# Substitutions in a minibinder against a NifU family Fe-S cluster assembly protein

The target was the SUF system NifU family Fe-S cluster assembly protein from Bacillota, possibly a single domain of it.

Target sequence: MDPNFKRTLILENYEKPFHKGLVDDSTYLKENKNNSSCIDNFDIQLKMNDNKIEDIRFEGEACAIAVSSASISIQKLIGKTKEEALKIIDNYEKMINEEEYDKDLLEELLAYEDIYKQPARKKCATLAILGIKDLIEK

Starting binder sequence: VKDYDKLYEVTVTQDGDDVTITIKDLPEELLEPIDAFPLIGDDGEPNYYIAILRGKDGSRYLVDVSRDSSGKATIRRL

Here is the predicted structure of the unmutated complex.
Amino acid sequence: MDPNFKRTLILENYEKPFHKGLVDDSTYLKENKNNSSCIDNFDIQLKMNDNKIEDIRFEGEACAIAVSSASISIQKLIGKTKEEALKIIDNYEKMINEEEYDKDLLEELLAYEDIYKQPARKKCATLAILGIKDLIEK
Amino acid sequence: VKDYDKLYEVTVTQDGDDVTITIKDLPEELLEPIDAFPLIGDDGEPNYYIAILRGKDGSRYLVDVSRDSSGKATIRRL
Repeated sequence: MDPNFKRTLILENYEKPFHKGLVDDSTYLKENKNNSSCIDNFDIQLKMNDNKIEDIRFEGEACAIAVSSASISIQKLIGKTKEEALKIIDNYEKMINEEEYDKDLLEELLAYEDIYKQPARKKCATLAILGIKDLIEK
Repeated sequence: VKDYDKLYEVTVTQDGDDVTITIKDLPEELLEPIDAFPLIGDDGEPNYYIAILRGKDGSRYLVDVSRDSSGKATIRRL
């Protein structure tokens, strides 16, 4: 991915994160995710409609990598089936862990393709998407 | 005011994963950076260094230092 485009994706999704703000609705599943090694702390909500993701929300304090990756993950996963979402999440985790992955599945999540070079930021880049995975698997 | 109307001199120091961004003559209403990290370019080296600052009033600001900027950047309000 072009470095200028990675920069644009990260900064825009940090400035105006997609679906930041929780919903007071008992049909949402909710989970807290945090990193003990940094300030990152998110509450994450999921609403399923049958087998499809209808809505994802988040709120909290975190670094720019965690906030921007939450925003991009939510945009990617809304409207996906559970199976499609888990496949995307699995490939994102593979990318972060320097394993083979399908680039075509990740699209804008490729903004983090080099985050493994910053080992302390790996947890930031996966905080939200792993929380979404946990909620999907409930 | 959305932005500060000058180029600030910026020093970047990286020790492993620890990035420190120092801004010369930082306005008194701005606090030291709350987040700082590199963005890796195509050659595997940092192409950008990003800092997020907080103002005393709770506002947030961005400093974006490219490899080509000669250690100078603007401060932009978020």

All structures and outcomes described here were predicted by computation, and none was measured in an experiment.

## 1. G41D

G41D left predicted affinity about where it was in the starting design, which remained the template. In a binder loop, Gly41 had only grazed the target's Pro3, whereas Asp41 rested against it. However, the binder's Asp42 lost that proline and sat near the target's acidic Glu113 and Asp114, so repulsion may have offset any gain.

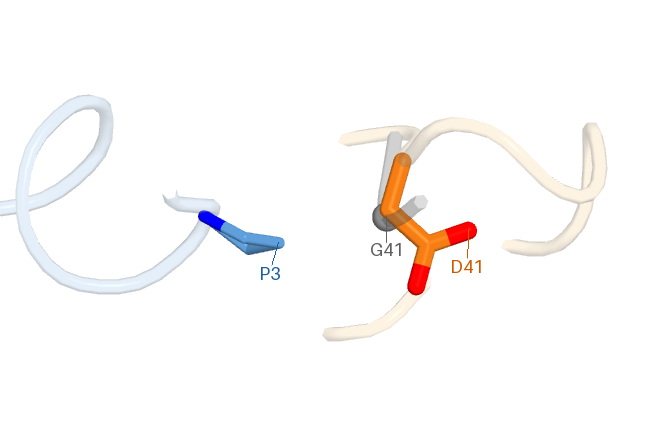
G41D beside target Pro3, with the old side chain in gray, the new one in orange and the target in blue. These views use one predicted model apiece and draw its polar contacts as dashes; the text follows the consensus of the predictions, so the two can differ.

## 2. D17S/F37D/I50V

With D17S/F37D/I50V, predicted affinity was lower, and the variant could not be placed reliably. In the template, loop residue Asp17 lay against target Gln118, Pro119 and Ala120, Phe37 on strand 3 covered target Ala64, Ile65 and Arg121, and Ile50 on strand 4 met target Leu11. Lost hydrophobic packing was a plausible cause, though no substitution was isolated.

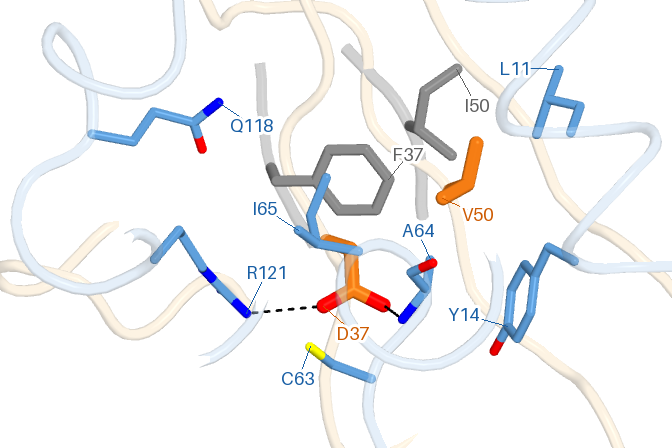
F37D and I50V with target Leu11, Tyr14, Cys63, Ala64, Ile65, Gln118 and Arg121.

## 3. P38A/S59N/V65L

P38A/S59N/V65L had higher predicted affinity and became the template. On binder strand 3, Ala38 kept the backbone hydrogen bond to target Gln118 but gave up proline's packing there. Positions 59 and 65, on strand 5, had no lasting target contact before or after. The binder's Tyr48 replaced Asp42 against target Pro3, but these shifts did not clearly explain the gain.

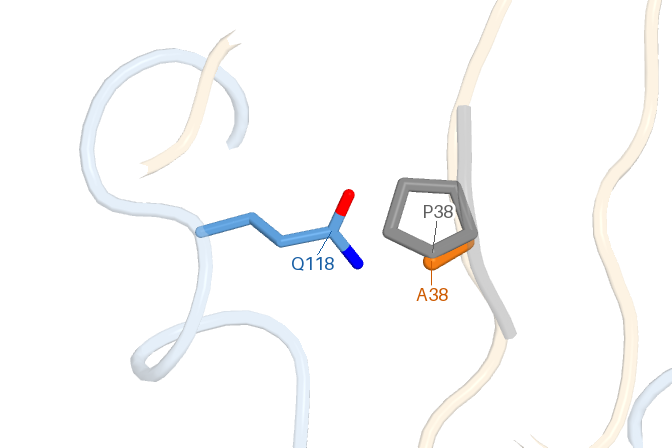
P38A next to target Gln118.

## 4. D35A/A36L/I52A

Predicted affinity was far lower for D35A/A36L/I52A, and no dependable complex emerged. On binder strand 3, Asp35 had touched target Cys63, hydrogen-bonded to the Ala64 backbone and formed a salt bridge with Arg121. The binder's Ala36 backbone had also bonded to that arginine, while Ile52 on strand 4 had met target Tyr14. Trimming those side chains, or crowding by the leucine, could have been responsible.

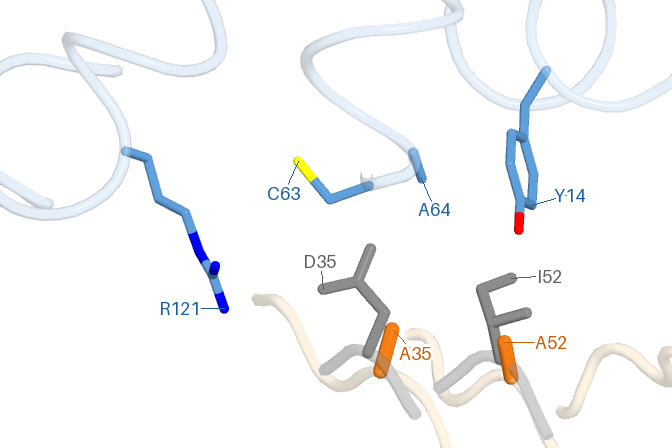
D35A and I52A with target Tyr14, Cys63, Ala64 and Arg121.

## 5. I52Y/R76F

I52Y/R76F gave much lower predicted affinity. The binder's Tyr52 reached beyond target Tyr14 to Leu11 and Ala64, but its neighbor Ile50 lost contact with Leu11. Meanwhile, Phe76 in the binder's terminal loop could not replace arginine's salt bridge to target Glu15. The missing charge pair, disturbed packing or both may have outweighed the added contacts.

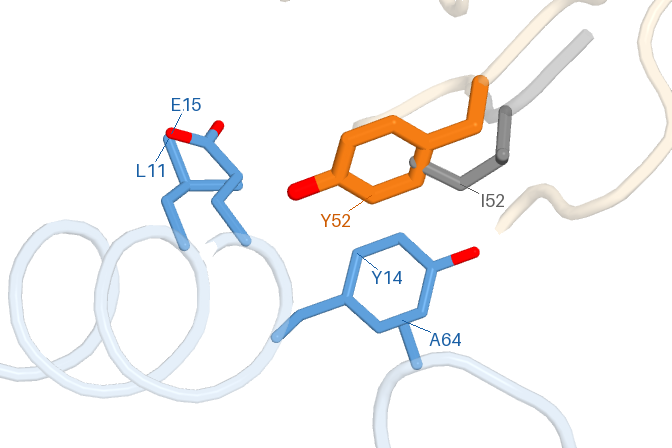
I52Y among target Leu11, Tyr14, Glu15 and Ala64.

## 6. D64E

D64E raised predicted affinity and was carried forward. On binder strand 5, both acids lay against target Arg7 and formed a salt bridge with it. Glutamate's extra methylene may have allowed a more comfortable geometry. Consistent with a small repositioning, the binder's Arg60 gained hydrogen bonds to the backbone of target Tyr14 and Glu15.

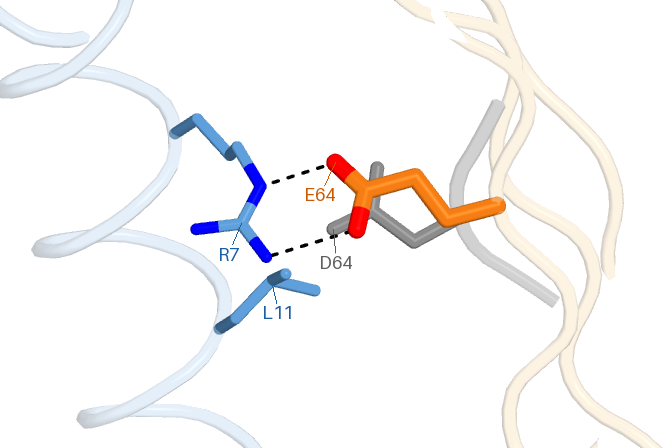
D64E with target Arg7 and Leu11.

## 7. D35N/A38L

For D35N/A38L, predicted affinity came out far lower. The binder's Asn35 still touched target Cys63 but lost the Arg121 salt bridge and the Ala64 backbone hydrogen bond. Leu38 added packing against target Gln118, while binder Asp17 lost its contact there and its bond to target Ala120. Neutralizing position 35 was a likely cause, although the bulkier leucine could have contributed.

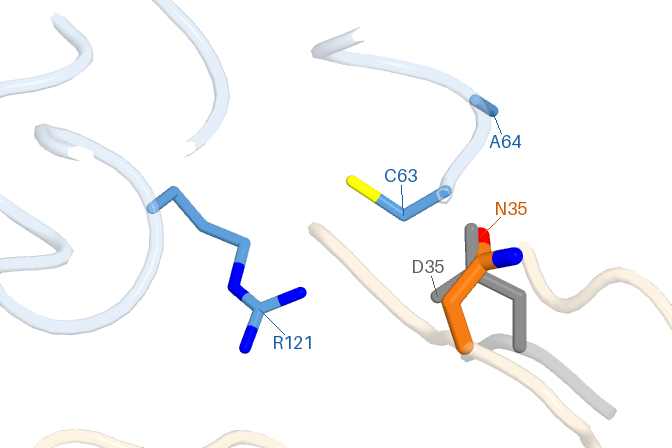
D35N beside target Cys63, Ala64 and Arg121.

## 8. V12A/N47D

V12A/N47D made little difference to predicted affinity, so the template stayed. Binder position 12, on strand 1, made no persistent target contact with either side chain. Position 47, on strand 4, touched target Pro3 as either amide or acid, suggesting that this contact tolerated a change of charge.

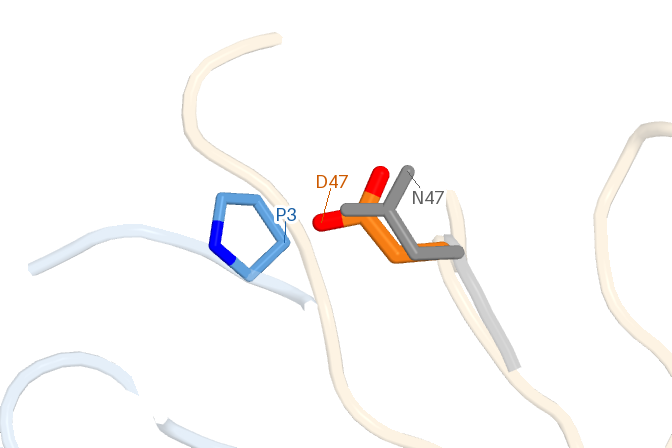
N47D next to target Pro3.

## 9. I50P

I50P sharply lowered predicted affinity and left the binding mode unresolved. The binder's Ile50 had supplied a hydrophobic contact to target Leu11. Proline lacks a backbone amide hydrogen and fits poorly within a sheet, so it probably distorted strand 4 as well.

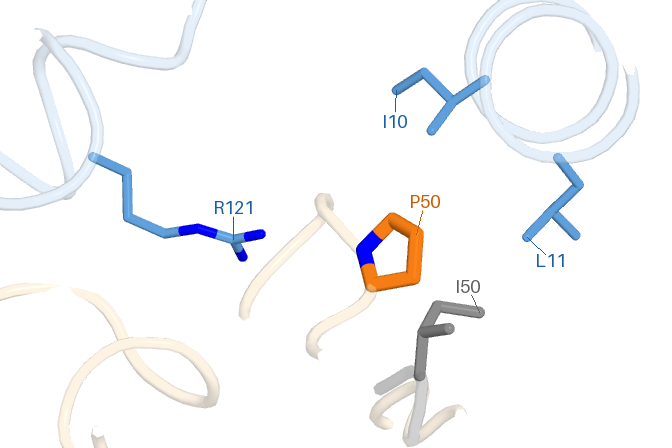
I50P with target Ile10, Leu11 and Arg121.

## 10. D42E/G44D

Predicted affinity was higher with D42E/G44D, which became the template. In this binder loop, Asp44 formed a salt bridge with target Lys117, which glycine had only brushed. Glu42 left target Pro3 and sat loosely by Asp114 and Lys117. The binder's Gly41 also gained a backbone hydrogen bond to that lysine, and Ile40 met target Gln118. Better anchoring of the loop probably helped, but neither substitution was tested alone.

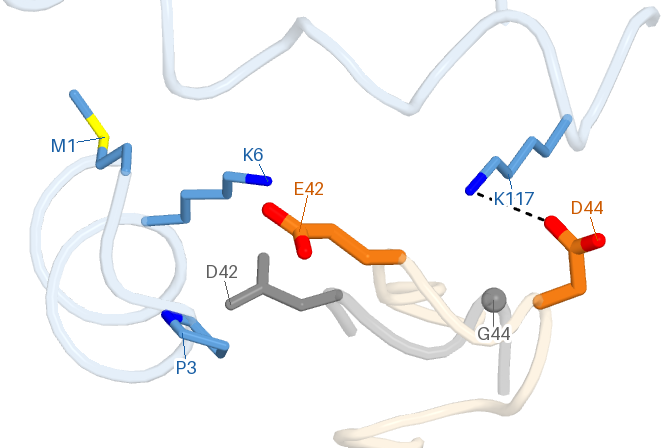
D42E and G44D with target Met1, Pro3, Lys6 and Lys117.

## 11. F37R

F37R led to far lower predicted affinity. The binder's Arg37 touched target Cys63 and Ile65, but put a positive charge beside target Arg121, where the phenyl ring had lain. That target arginine lost its salt bridge with binder Asp35 and its hydrogen bond to the Ala36 backbone, suggesting that repulsion disrupted the surrounding network.

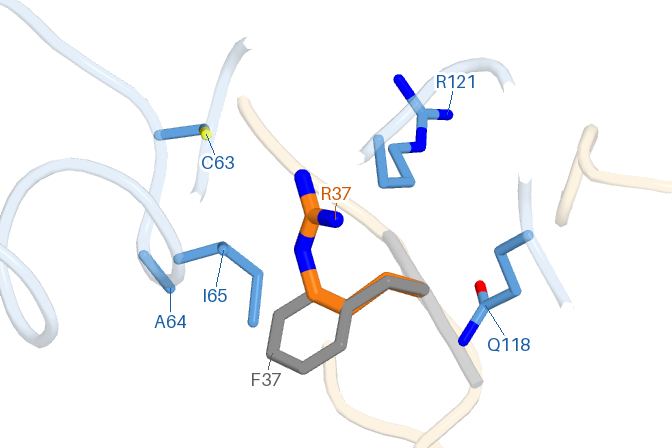
F37R among target Cys63, Ala64, Ile65, Gln118 and Arg121.

## 12. Y48F/I50K/R60G

Y48F/I50K/R60G had much lower predicted affinity, with no trustworthy placement. The binder lost the Tyr48 hydroxyl, the likely partner of target Asn4, and the Arg60 side chain that had engaged target Tyr14 and Glu15. It also gained a charge where Ile50 had met target Leu11. Any of these could have hurt.

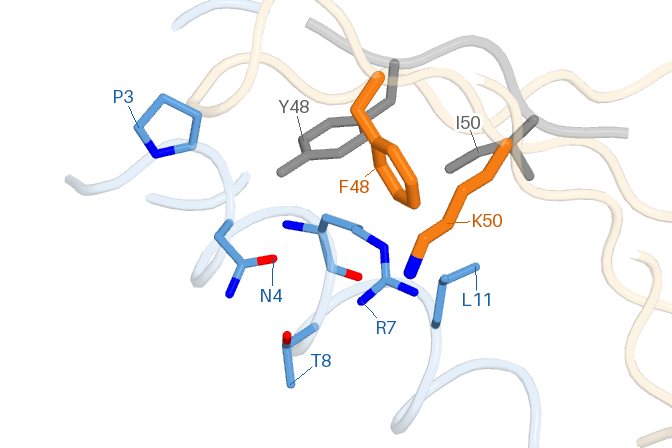
Y48F and I50K laid onto the template's pose, with target Pro3, Asn4, Arg7, Thr8 and Leu11.

## 13. D17Y/G41Q

Predicted affinity fell steeply with D17Y/G41Q. The binder's Tyr17 kept contact with target Pro119 but lost Gln118 and Ala120, including the backbone hydrogen bond. In the other binder loop, Gln41 merely skimmed target Lys117, to which the glycine backbone had bonded. Both loops seemed less well seated, and their contributions could not be separated.

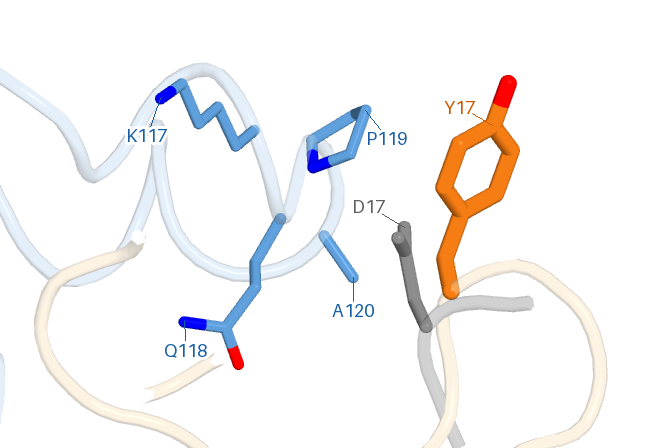
D17Y beside target Lys117, Gln118, Pro119 and Ala120.

## 14. R60K

After R60K, predicted affinity was essentially unchanged, and the template kept arginine. On binder strand 5, Lys60 gave up the bonds to the backbone of target Tyr14 and Glu15, yet still lay against Tyr14 and hydrogen-bonded to it. Either long, basic side chain apparently served here.

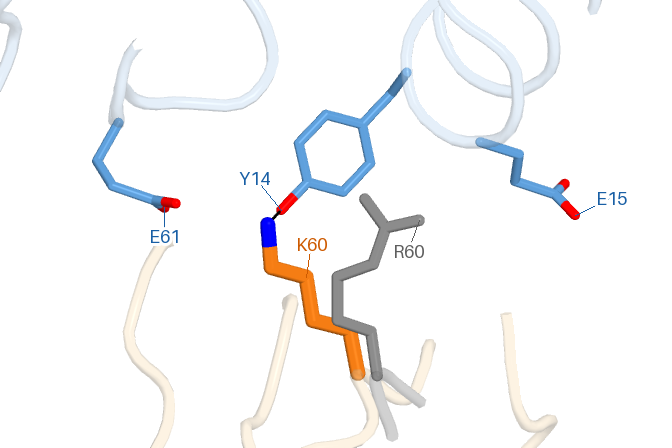
R60K with target Tyr14, Glu15 and Glu61.

## 15. L39Y/E64D

L39Y/E64D lowered predicted affinity greatly. On binder strand 3, Leu39 had contacted target Arg7 and Ile10, whereas Tyr39 contacted Lys6 and Ile10. The binder's Asp64 kept the salt bridge to target Arg7 but undid the favorable substitution of variant 6. That reversal probably explained part of the drop, and the tyrosine may have added to it.

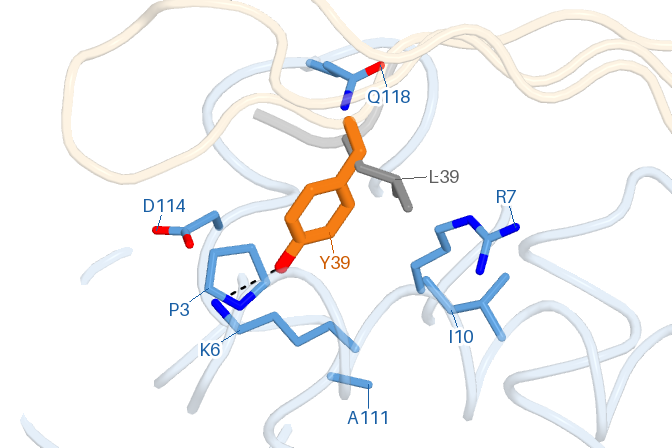
L39Y with nearby target residues including Lys6, Arg7 and Ile10.

## 16. E64K

With E64K, predicted affinity was far lower. The binder's Lys64 still lay against target Arg7, but like charges now replaced the salt bridge, and binder Tyr48 lost its packing with target Asn4. As the only substitution, it pointed to charge complementarity as the need at this position.

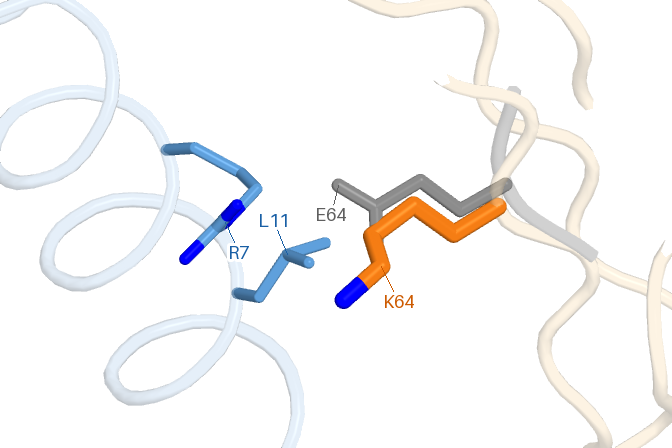
E64K beside target Arg7 and Leu11.

## 17. D44A/E64K

D44A/E64K also gave much lower predicted affinity. The binder's Lys64 again faced target Arg7, Ala44 could not form the salt bridge to target Lys117, and the binder's Gly41 backbone lost its bond to that lysine. Because E64K was already very damaging alone, the cost of D44A remained unknown.

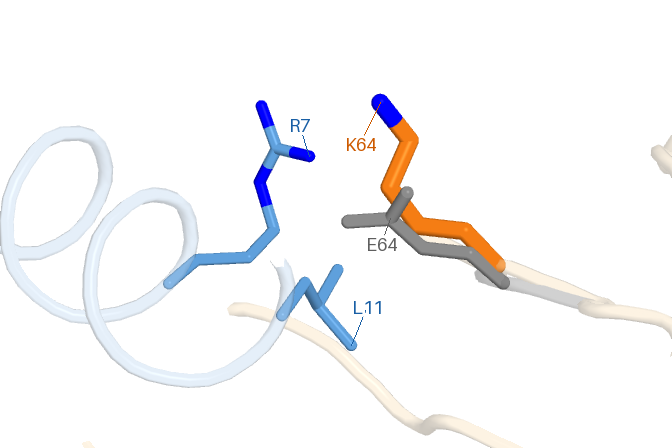
E64K in the double variant, with target Arg7 and Leu11.

## 18. E64Y

Predicted affinity dropped far below the template's with E64Y. The binder's Tyr64 rested on target Arg7 without a salt bridge, and binder Arg60 lost its bonds to the backbone of target Tyr14 and Glu15. Avoiding repulsion was apparently insufficient, which suggested that the negative charge itself mattered.

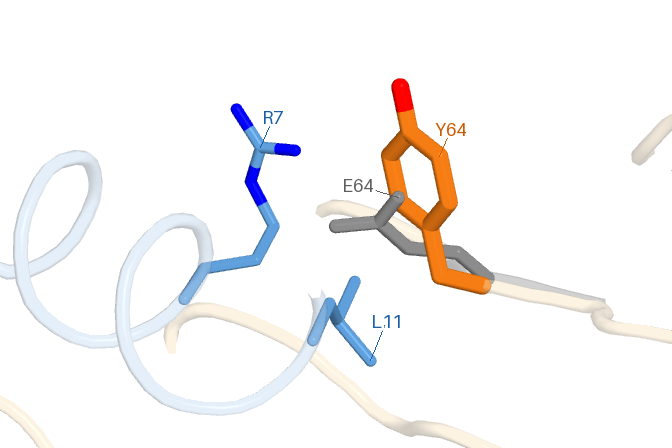
E64Y next to target Arg7 and Leu11.

## 19. Y48S/I52S

Y48S/I52S yielded far lower predicted affinity and no reliable arrangement on the target. On binder strand 4, Tyr48 had covered target Pro3, Asn4 and Arg7, and Ile52 had met target Tyr14. Small, polar serines probably left too little surface against this target helix, though neither was examined separately.

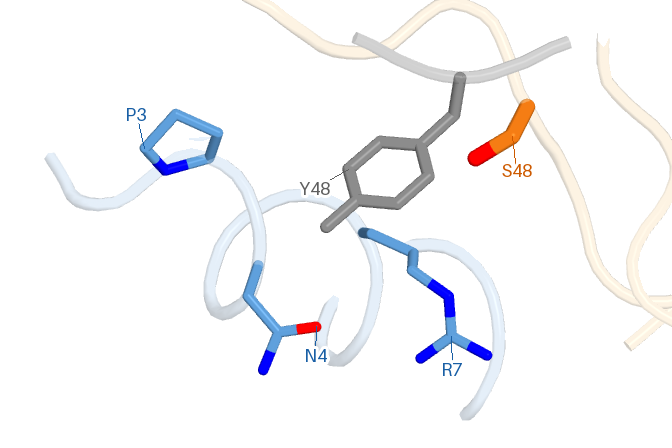
Y48S laid onto the template's pose, with target Pro3, Asn4 and Arg7.

## The final design and what the target wants

Variant 10 was the best design, carrying P38A/D42E/G44D/S59N/D64E/V65L. Its predicted affinity was far higher than the starting design's, and its interface was modelled with moderate confidence.

Final sequence: VKDYDKLYEVTVTQDGDDVTITIKDLPEELLEPIDAFALIGEDDEPNYYIAILRGKDGNRYLVELSRDSSGKATIRRL

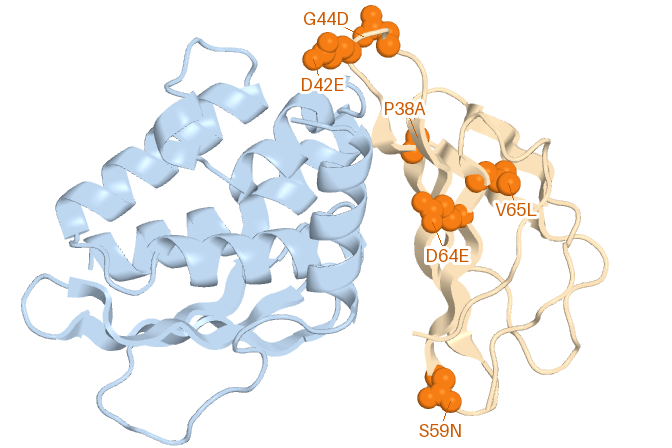
The final complex, with the target in pale blue, the binder in pale orange and side chains that differ from the start as orange spheres.

The predictions favored binder acids facing the target's basic residues: Glu64 at Arg7, Asp35 at Arg121 and Asp44 at Lys117. The evidence was clearest at position 64, where glutamate outperformed aspartate, lysine and tyrosine.

They also favored keeping the binder's Phe37 against target Ala64, Ile65 and Arg121, and its hydrophobic and aromatic residues Leu39, Tyr48, Ile50 and Ile52 along the target helix from Pro3 to Tyr14. Binder position 60 accepted arginine or lysine, while Asp17, Gly41 and Arg76 supplied polar contacts from loops. Much of this rested on combined substitutions.

The clearest things to avoid in the binder were a positive charge at 37 or 64, loss of the acid at 64, and proline at 50. Variants that shrank the packing residues, or introduced tyrosine at 17, 39 or 52, also had lower predicted affinity, though always with several substitutions together.